The surface this nanobody covers is a patchwork of helix, strand and loop on a bacterial protein of the DUF1428 family. It mixes methionines and aromatic rings with charged side chains and exposed backbone.

Target sequence: MSQYFDAFVIPVPRANLETYKRISKEWGNAHLRHGALYFSDSISDDAKSGKITSFPQAVQLKDDEVIALGWVVYRNKEDRDRISKAVMEDPQLKESMDPSKMPFDGKRMFWGGFESIIGLAGGR

Starting nanobody: EVQLQASGGGLVQAGGSLRLSCAASRSISLFFTSGWYRQAPGKQRELVASISRDDSTDYPDSVKGRFAISRDNAENTVYLQMNSLKPEDTAVYYCNTKFFSSVEFWGQGTQVTVSS

Here is the predicted structure of the unmutated complex.
């Protein structure tokens, strides 16, 4: 049974990073409470613009922004659908999902679900 | 809990207008595509308007130019403006909102009846 995951790509103003981290942690914890296997969020360090396409172009990144890349891993698609719905209904996230309080431009973010086709782990 | 409440239905003469409202119990506009569907007796439920999180809209040819979907993020409400109504628009109208194509929330239906 293939694992399933969602990825989020978000243009975040540098001035809003502390607020973003708090909201991301609340979002990640909600997914874990409802049964997701893993959550991680990272900000861009080495993501340069390209001639044809790039991470900055994908979100129309502004000079004062960084790119956040978020990951949620689920056991399978059925769990992702169930868990995603439960997260959207989670009362602990009421204010964290308010668009007027989001520390980024939600219209330039994008996200989607991915079915794992190869899963390899390094190390011992 | 995400709860949707559809309202604004009623009886209207052909050529008239109605505005349907779909109020959500919490803020949902950033991550969701919202839509209006209708179902006439003996027919399958059909989409009549959708609005994506980037505010792009889509309509089937049967209502294009007559129906307009919009939303008010501050009020957590999605609207359907229905103009130039015809008897064939008679149906129960349902609103929904979707996070992914497979994660959906539905409102109760509101009856729209268009008399000739």
């Amino acid at each position: 049974m293939s694992q399933y995951f969602d990825a989020f790509v978000i243009p975040v103003p540098r001035a809003n990073l502390e607020t973003y981290k708090r909201i991301s942690k609340e979002w990640g914890n909600a997914h874990l409470r409802h049964g997701a296997l893993y959550f991680s969020d990272s900000i861009s360090d080495d993501a340069k613009s390209g001639k044809i396409t790039s991470f900055p172009q994908a979100v129309q990144l502004k000079d004062d922004e960084v790119i956040a890349l978020g990951w949620v891993v689920y056991r399978n698609k059925e769990d992702r659908d169930r868990i995603s719905k439960a997260v959207m209904e989670d009362p602990q996230l009421k204010e964290s999902m308010d668009p007027s309080k989001m520390p980024f431009d939600g219209k330039r973010m994008f996200w989607g679900g991915f079915e794992s086709i190869i899963g390899l782990a390094g190390g011992r | 809990e995400v709860q949707l409440q559809a309202s604004g239905g009623g009886l209207v003469q052909a050529g008239g207008s109605l505005r349907l409202s779909c109020a959500a119990s919490r803020s949902i506009s950033l991550f969701f595509t919202s839509g209006w569907y209708r179902q006439a007796p003996g027919k399958q439920r059909e989409l009549v308007a959708s609005i994506s999180r980037d505010d792009s809209t889509d309509y089937p040819d049967s209502v294009k130019g007559r129906f307009a979907i919009s939303r008010d993020n501050a009020e957590n409400t999605v609207y359907l403006q229905m103009n130039s109504l015809k008897p064939e628009d008679t149906a129960v109208y349902y609103c929904n909102t979707k996070f992914f194509s497979s994660v959906e929330f539905w409102g109760q239906g509101t009856q729209v009846t268009v008399s000739s």

Residues are numbered sequentially along each chain, not by an antibody scheme. At the start, the binder's CDR3 lies along the target helix running from Lys77 to Glu89 and reaches Trp111 on a strand. CDR1 meets target Met88, Met97 and Met102, while CDR2 sits near target Gly106 to Trp111.

The structures are all computed, and every verdict on binding is a prediction from the modeled interface rather than a measurement. Each mutant is made from, and compared with, the best design so far, called the template.

What does F100L do in CDR3?

Prediction: It weakens binding. The binder's Phe100 rests against target Asp6, Arg80, Ser84 and Trp111, but with leucine the model cannot place the nanobody reliably. A flat ring probably fills this site better than a smaller, branched side chain.

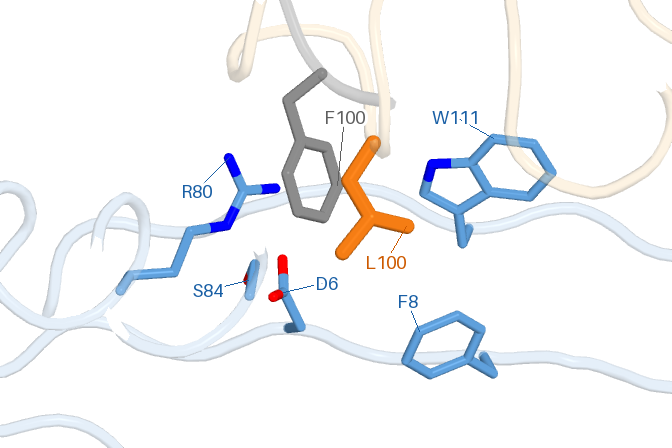
F100L near target Asp6, Arg80, Ser84 and Trp111, with the old side chain gray, the new one orange and target residues blue. Here and below, any dashes link polar atoms that lie close in one sampled model; the description keeps to bonds found in a majority of the models.

What happens when R53K in CDR2 is paired with S102I in CDR3?

Prediction: This mutant is expected to be a weaker binder. The template's Arg53 hydrogen-bonds to the backbone of target Gly106 and Met109, and its Ser102 to target Lys77 and Asp81. Lysine can still donate hydrogen bonds, whereas isoleucine's side chain cannot. No dependable pose emerges, and neither mutation can be blamed alone.

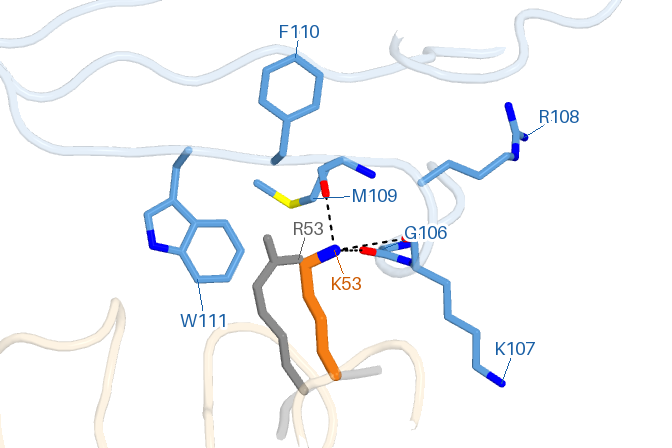
R53K beside target Gly106, Met109 and Trp111.

How does F105W, at the end of CDR3, fare?

Prediction: Affinity increases, and the mutant becomes the template. The binder's Phe105 lay against target Lys85 and Glu89. Tryptophan keeps both, extends to target Met88 and hydrogen-bonds to Glu89, which a phenyl ring cannot do. Elsewhere, binder Phe31 picks up target Trp27 and Met88, and binder Glu104 forms a backbone hydrogen bond to target Lys85.

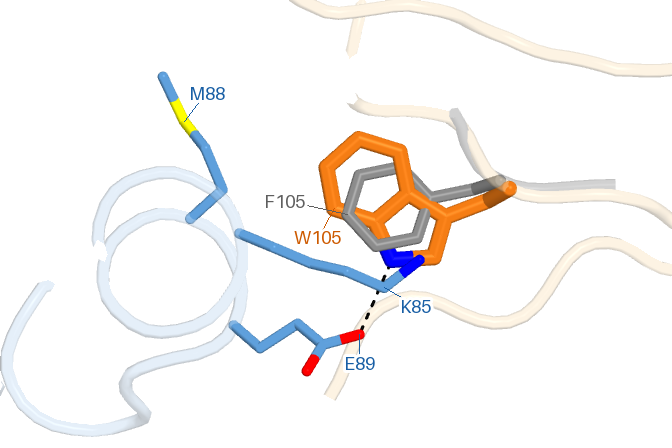
F105W with target Lys85, Met88 and Glu89.

What about reversing a CDR2 charge with R53D?

Prediction: The result is a large loss, with no trustworthy pose. The binder's Arg53 leans on target Trp111 while donating hydrogen bonds to the target backbone. Aspartate is short and negative, so it would be poorly matched to the carbonyl oxygens there.

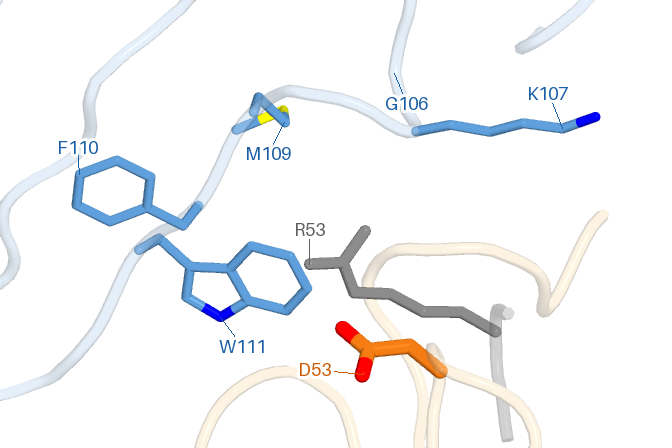
R53D near target Gly106, Met109 and Trp111.

Does combining S27K in CDR1 with R53K make a difference?

Prediction: Binding is essentially unchanged, and the template stays. The binder's Ser27 only grazed target Met97 and Pro99, while Lys27 reaches target Asp98. Binder Lys53 does much what arginine did, touching target Trp111 and bonding to the backbone of Gly106 and Met109, and now Lys107 too. This casts suspicion on S102I in the earlier pair, though the backgrounds differ.

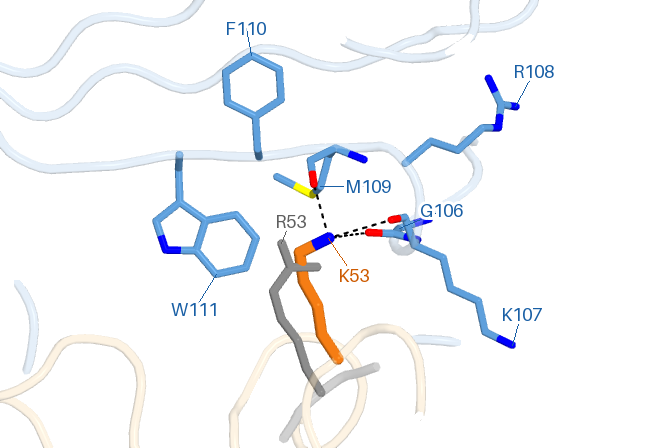
R53K alongside target Gly106, Lys107, Met109 and Trp111.

What does S102H bring to CDR3?

Prediction: The mutant is less likely to bind, by the model. The binder's Ser102 hydrogen-bonded to target Lys77 and Asp81. Histidine bonds to target Arg80 and Ser84 instead and merely rests against Asp81, while binder Phe31 loses target Trp27 and Met88. The new partners apparently do not make up for the old ones.

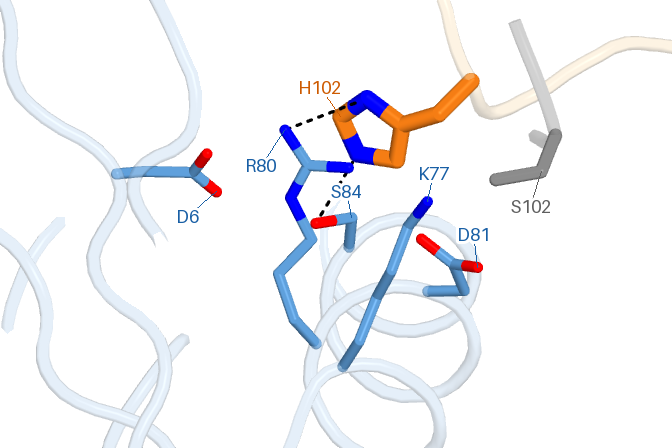
S102H among target Lys77, Arg80, Asp81 and Ser84.

And S102D at the same position?

Prediction: This one strengthens binding and is adopted as the template. Binder Asp102 replaces serine's hydrogen bonds with a salt bridge to target Lys77. It also sits close to the like charge of target Asp81, but the attraction seems to outweigh that repulsion.

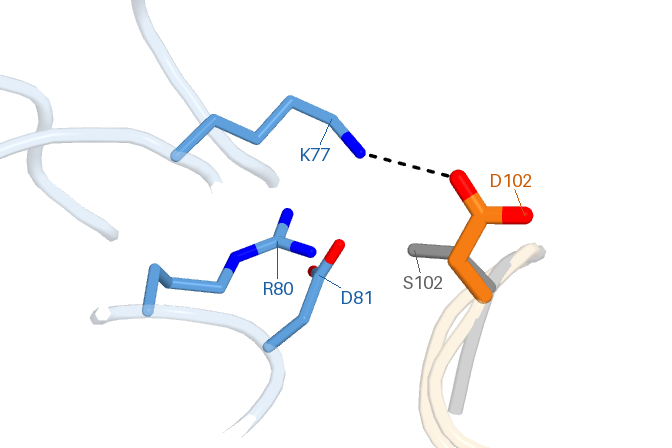
S102D with target Lys77, Arg80 and Asp81.

With Asp102 in the binder, what does the reversion W105F do?

Prediction: Affinity decreases sharply. Binder Phe105 still touches target Lys85, Met88 and Glu89, but the hydrogen bond to Glu89 is gone, and binder Phe31 comes away from Met88. That suggests tryptophan's ring NH matters, in addition to its bulk.

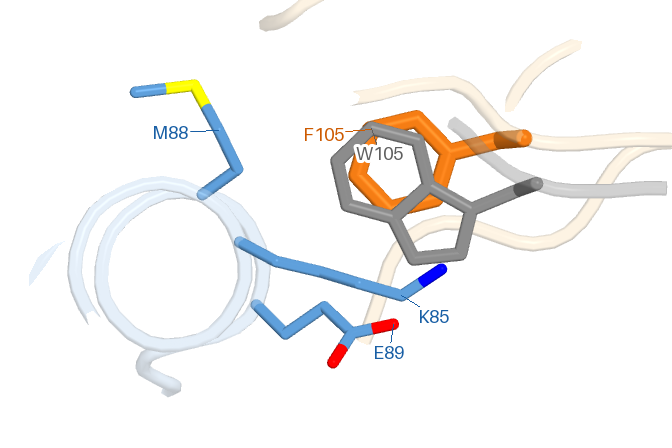
W105F against target Lys85, Met88 and Glu89.

How does CDR1 respond to S29P?

Prediction: Expect a weaker binder. The binder's Ser29 hardly met target Pro99, whereas proline nestles against both Met97 and Pro99. Other contacts reshuffle: binder Phe31 trades target Met88 for Pro99, binder Leu30 loses Pro99, and binder Arg26 loses its hydrogen bond to the Met88 backbone. Proline's rigid ring may improve the local fit at its neighbors' expense.

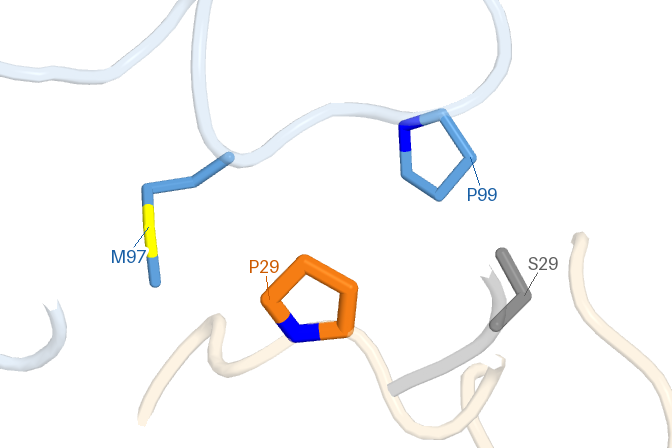
S29P near target Met97 and Pro99, with the old binder laid onto the new pose.

What follows from F99G in CDR3?

Prediction: Binding weakens greatly. The binder's Phe99 sat in a hydrophobic cluster of target Phe8, Trp27, Met88 and Trp111, and glycine only brushes Met88. The pose shifts, with binder Phe100 taking up target Phe8 and Met88 but leaving Asp6. The neighboring ring evidently cannot stand in for the missing one.

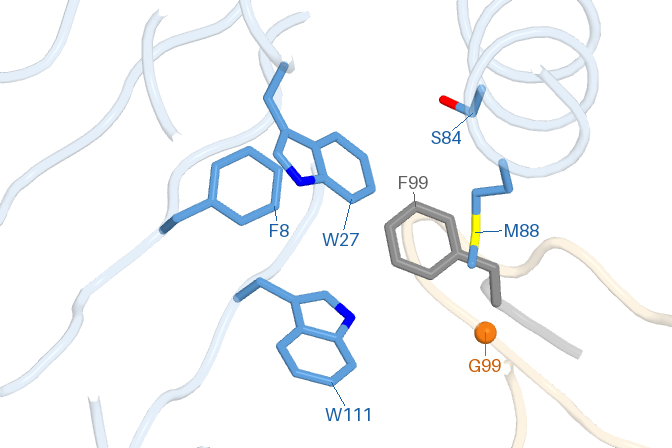
F99G amid target Phe8, Trp27, Met88 and Trp111.

What is the effect of D102A in the same loop?

Prediction: It brings a large loss. Alanine gives up the binder's salt bridge with target Lys77 and makes only glancing contact with target Arg80 and Asp81. Binder Phe31 and Arg53 also lose target Trp111. Removing the like-charge pairing with Asp81 seems a poor return for giving up Lys77.

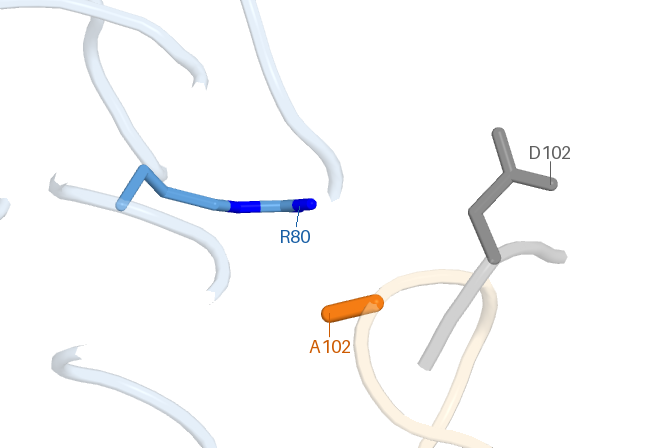
D102A near target Arg80, with the old binder laid onto the new pose.

How do R26N in CDR1 and R53Y in CDR2 fare together?

Prediction: Affinity falls. The shorter binder Asn26 lacks arginine's hydrogen bond to the target Met88 backbone. Binder Tyr53 lies against target Lys107, Met109 and Trp111, keeping the backbone bond to Met109 but not to Gly106. Either change could account for the drop.

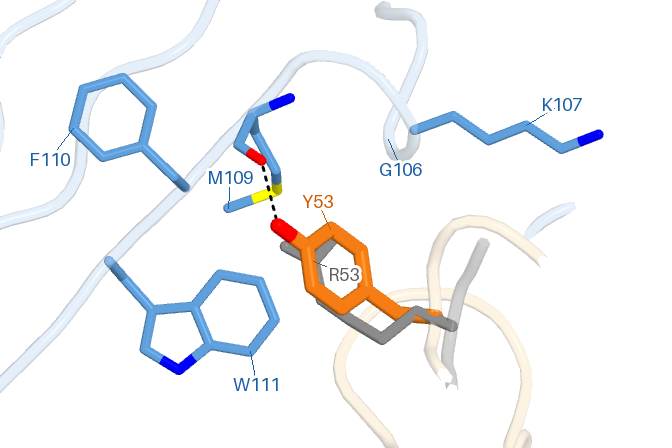
R53Y beside target Gly106, Lys107, Met109 and Trp111.

What does R26E do by itself?

Prediction: By the model, binding becomes less likely. Binder Glu26 cannot donate arginine's hydrogen bond to the target Met88 backbone and only skims target Lys94. Binder Leu30 loses target Pro99, and binder Phe31 loses target Met88 and Met97. Arginine may therefore help hold CDR1 against the surface.

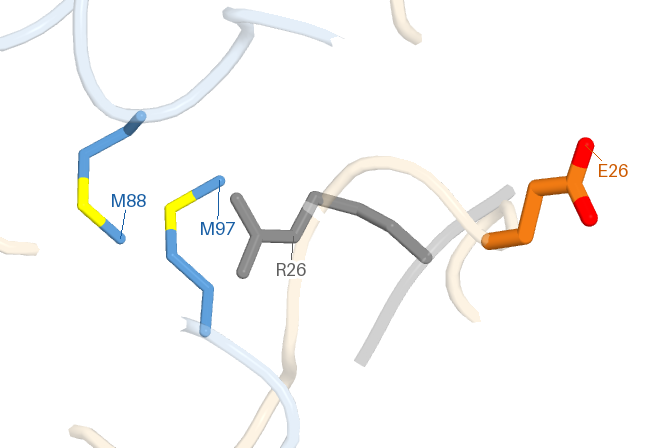
R26E near target Met88 and Met97.

What comes of F32Y in CDR1 with D55L in CDR2?

Prediction: The mutant is expected to be a much weaker binder. In the template, Phe32 touches target Met88, and Asp55 has only slight contact with target Lys107. The mutations add a hydroxyl near a greasy side chain and remove an acid near a basic one. Either might hurt, but without a credible pose the cause stays open.

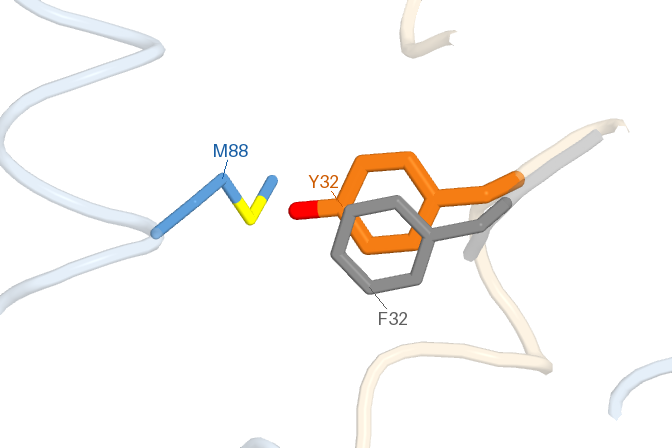
F32Y next to target Met88.

What about swapping isomers in CDR1, with L30I?

Prediction: Binding weakens. The binder's Leu30 spans target Pro99, Met102, Gly106 and Met109, while isoleucine keeps only Pro99 and Met102. Branching closer to the backbone probably changes its reach, even though it is about as hydrophobic.

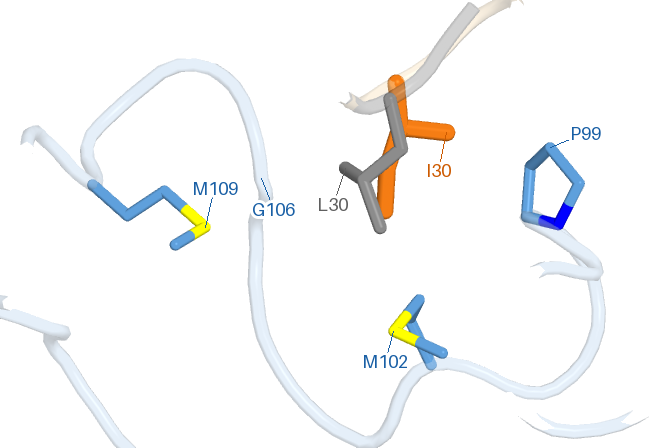
L30I with target Pro99, Met102, Gly106 and Met109.

How does R53L play out in CDR2?

Prediction: Affinity decreases steeply, and the model settles on no convincing pose. Leucine could in principle cover target Trp111, but it cannot replace the hydrogen bonds from binder Arg53 to the target backbone. Together with the aspartate result, this points to a need for a donor here.

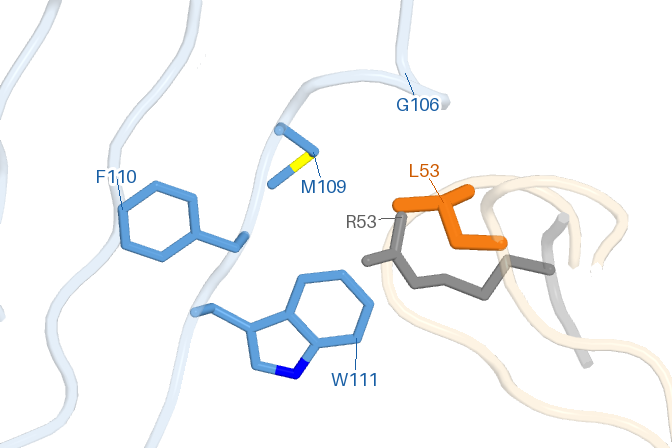
R53L near target Gly106, Met109 and Trp111.

What happens when R53H in CDR2 joins F99Y in CDR3?

Prediction: The pair gives a gain, and both mutations pass into the template. Binder His53 loses the bond to target Gly106 but keeps the one to the Met109 backbone, and rests on Lys107 and Trp111. Binder Tyr99 retains phenylalanine's hydrophobic partners, adds target Ser84 and makes a backbone hydrogen bond to Trp111. Binder Phe31 also gains target Phe8, and binder Asp54 gains target Lys107. Neither mutation was tried alone, so the credit cannot be divided.

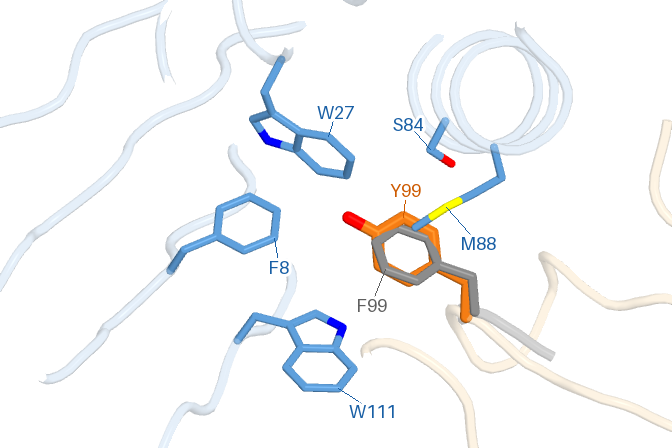
F99Y among target Phe8, Trp27, Ser84, Met88 and Trp111.

From there, what does Y99T do?

Prediction: This mutant is far less likely to bind, by the model. Of the target residues around binder Tyr99, threonine holds on to Met88 alone. Binder Phe100 picks up target Phe8 and Trp27 but loses Arg80 and Gly112, and the salt bridge from binder Asp102 to target Lys77 breaks. A small residue here appears to unsettle the rest of CDR3.

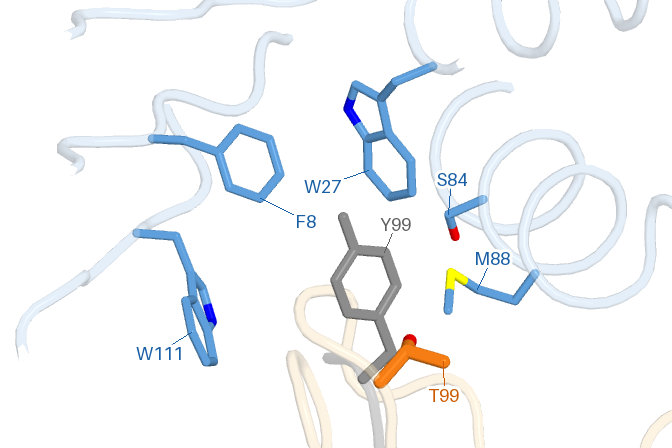
Y99T amid target Phe8, Trp27, Met88 and Trp111.

And how does Y99L compare with the template?

Prediction: It weakens binding. Binder Leu99 touches target Ser84 and Met88 but misses the rings of Phe8, Trp27 and Trp111, and the backbone hydrogen bond to Trp111 disappears. The penalty is milder than threonine's, which suggests that hydrophobic bulk does part of the job and an aromatic ring does more.

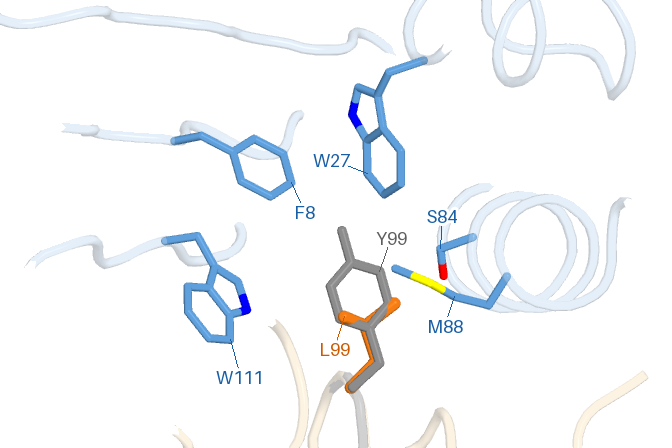
Y99L with target Phe8, Trp27, Ser84, Met88 and Trp111.

The best design overall carries R53H, F99Y, S102D and F105W. It is predicted to be a much stronger binder than the starting nanobody, and its interface is modeled with confidence.

Final nanobody: EVQLQASGGGLVQAGGSLRLSCAASRSISLFFTSGWYRQAPGKQRELVASISHDDSTDYPDSVKGRFAISRDNAENTVYLQMNSLKPEDTAVYYCNTKYFSDVEWWGQGTQVTVSS

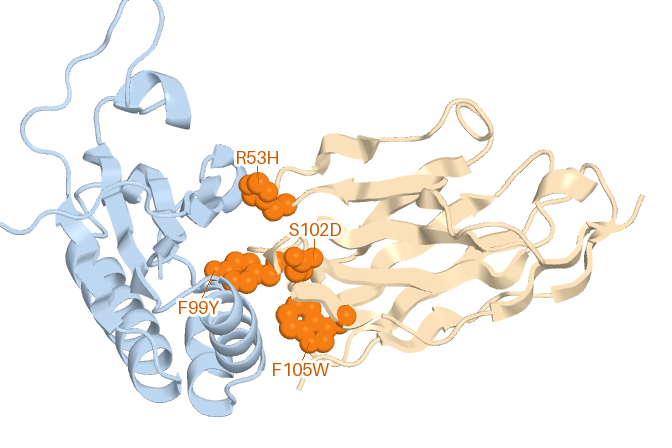
The whole final complex, with the target pale blue, the binder pale orange and the side chains that differ from the start as orange spheres.

So what does this target want? Above all, the predictions favor aromatic rings in CDR3. Binder position 99 needs one to fill the cluster of target Phe8, Trp27, Met88 and Trp111, and position 100 prefers phenylalanine to leucine between target Arg80 and Trp111. Along the target helix, they favor aspartate at binder 102 to pair with Lys77, and tryptophan at binder 105 to cover Met88 and hydrogen-bond to Glu89.

In CDR2, binder position 53 does best in the models with a side chain that can both lie on target Trp111 and donate a hydrogen bond to the Met109 backbone, as arginine, lysine and histidine do. In CDR1, the predictions favor keeping Arg26 for the target Met88 backbone and Leu30 for target Met102 and Met109. Binder Phe31, never mutated, also makes broad contact with the hydrophobic patch.

The predictions argue against small or aliphatic residues at binder 99, alanine or histidine at 102, aspartate or leucine at 53, glutamate at 26 and proline at 29. Even swaps as conservative as L30I and W105F carry a predicted cost, so a side chain's shape and hydrogen bonding need to match this surface as well as its hydrophobicity does.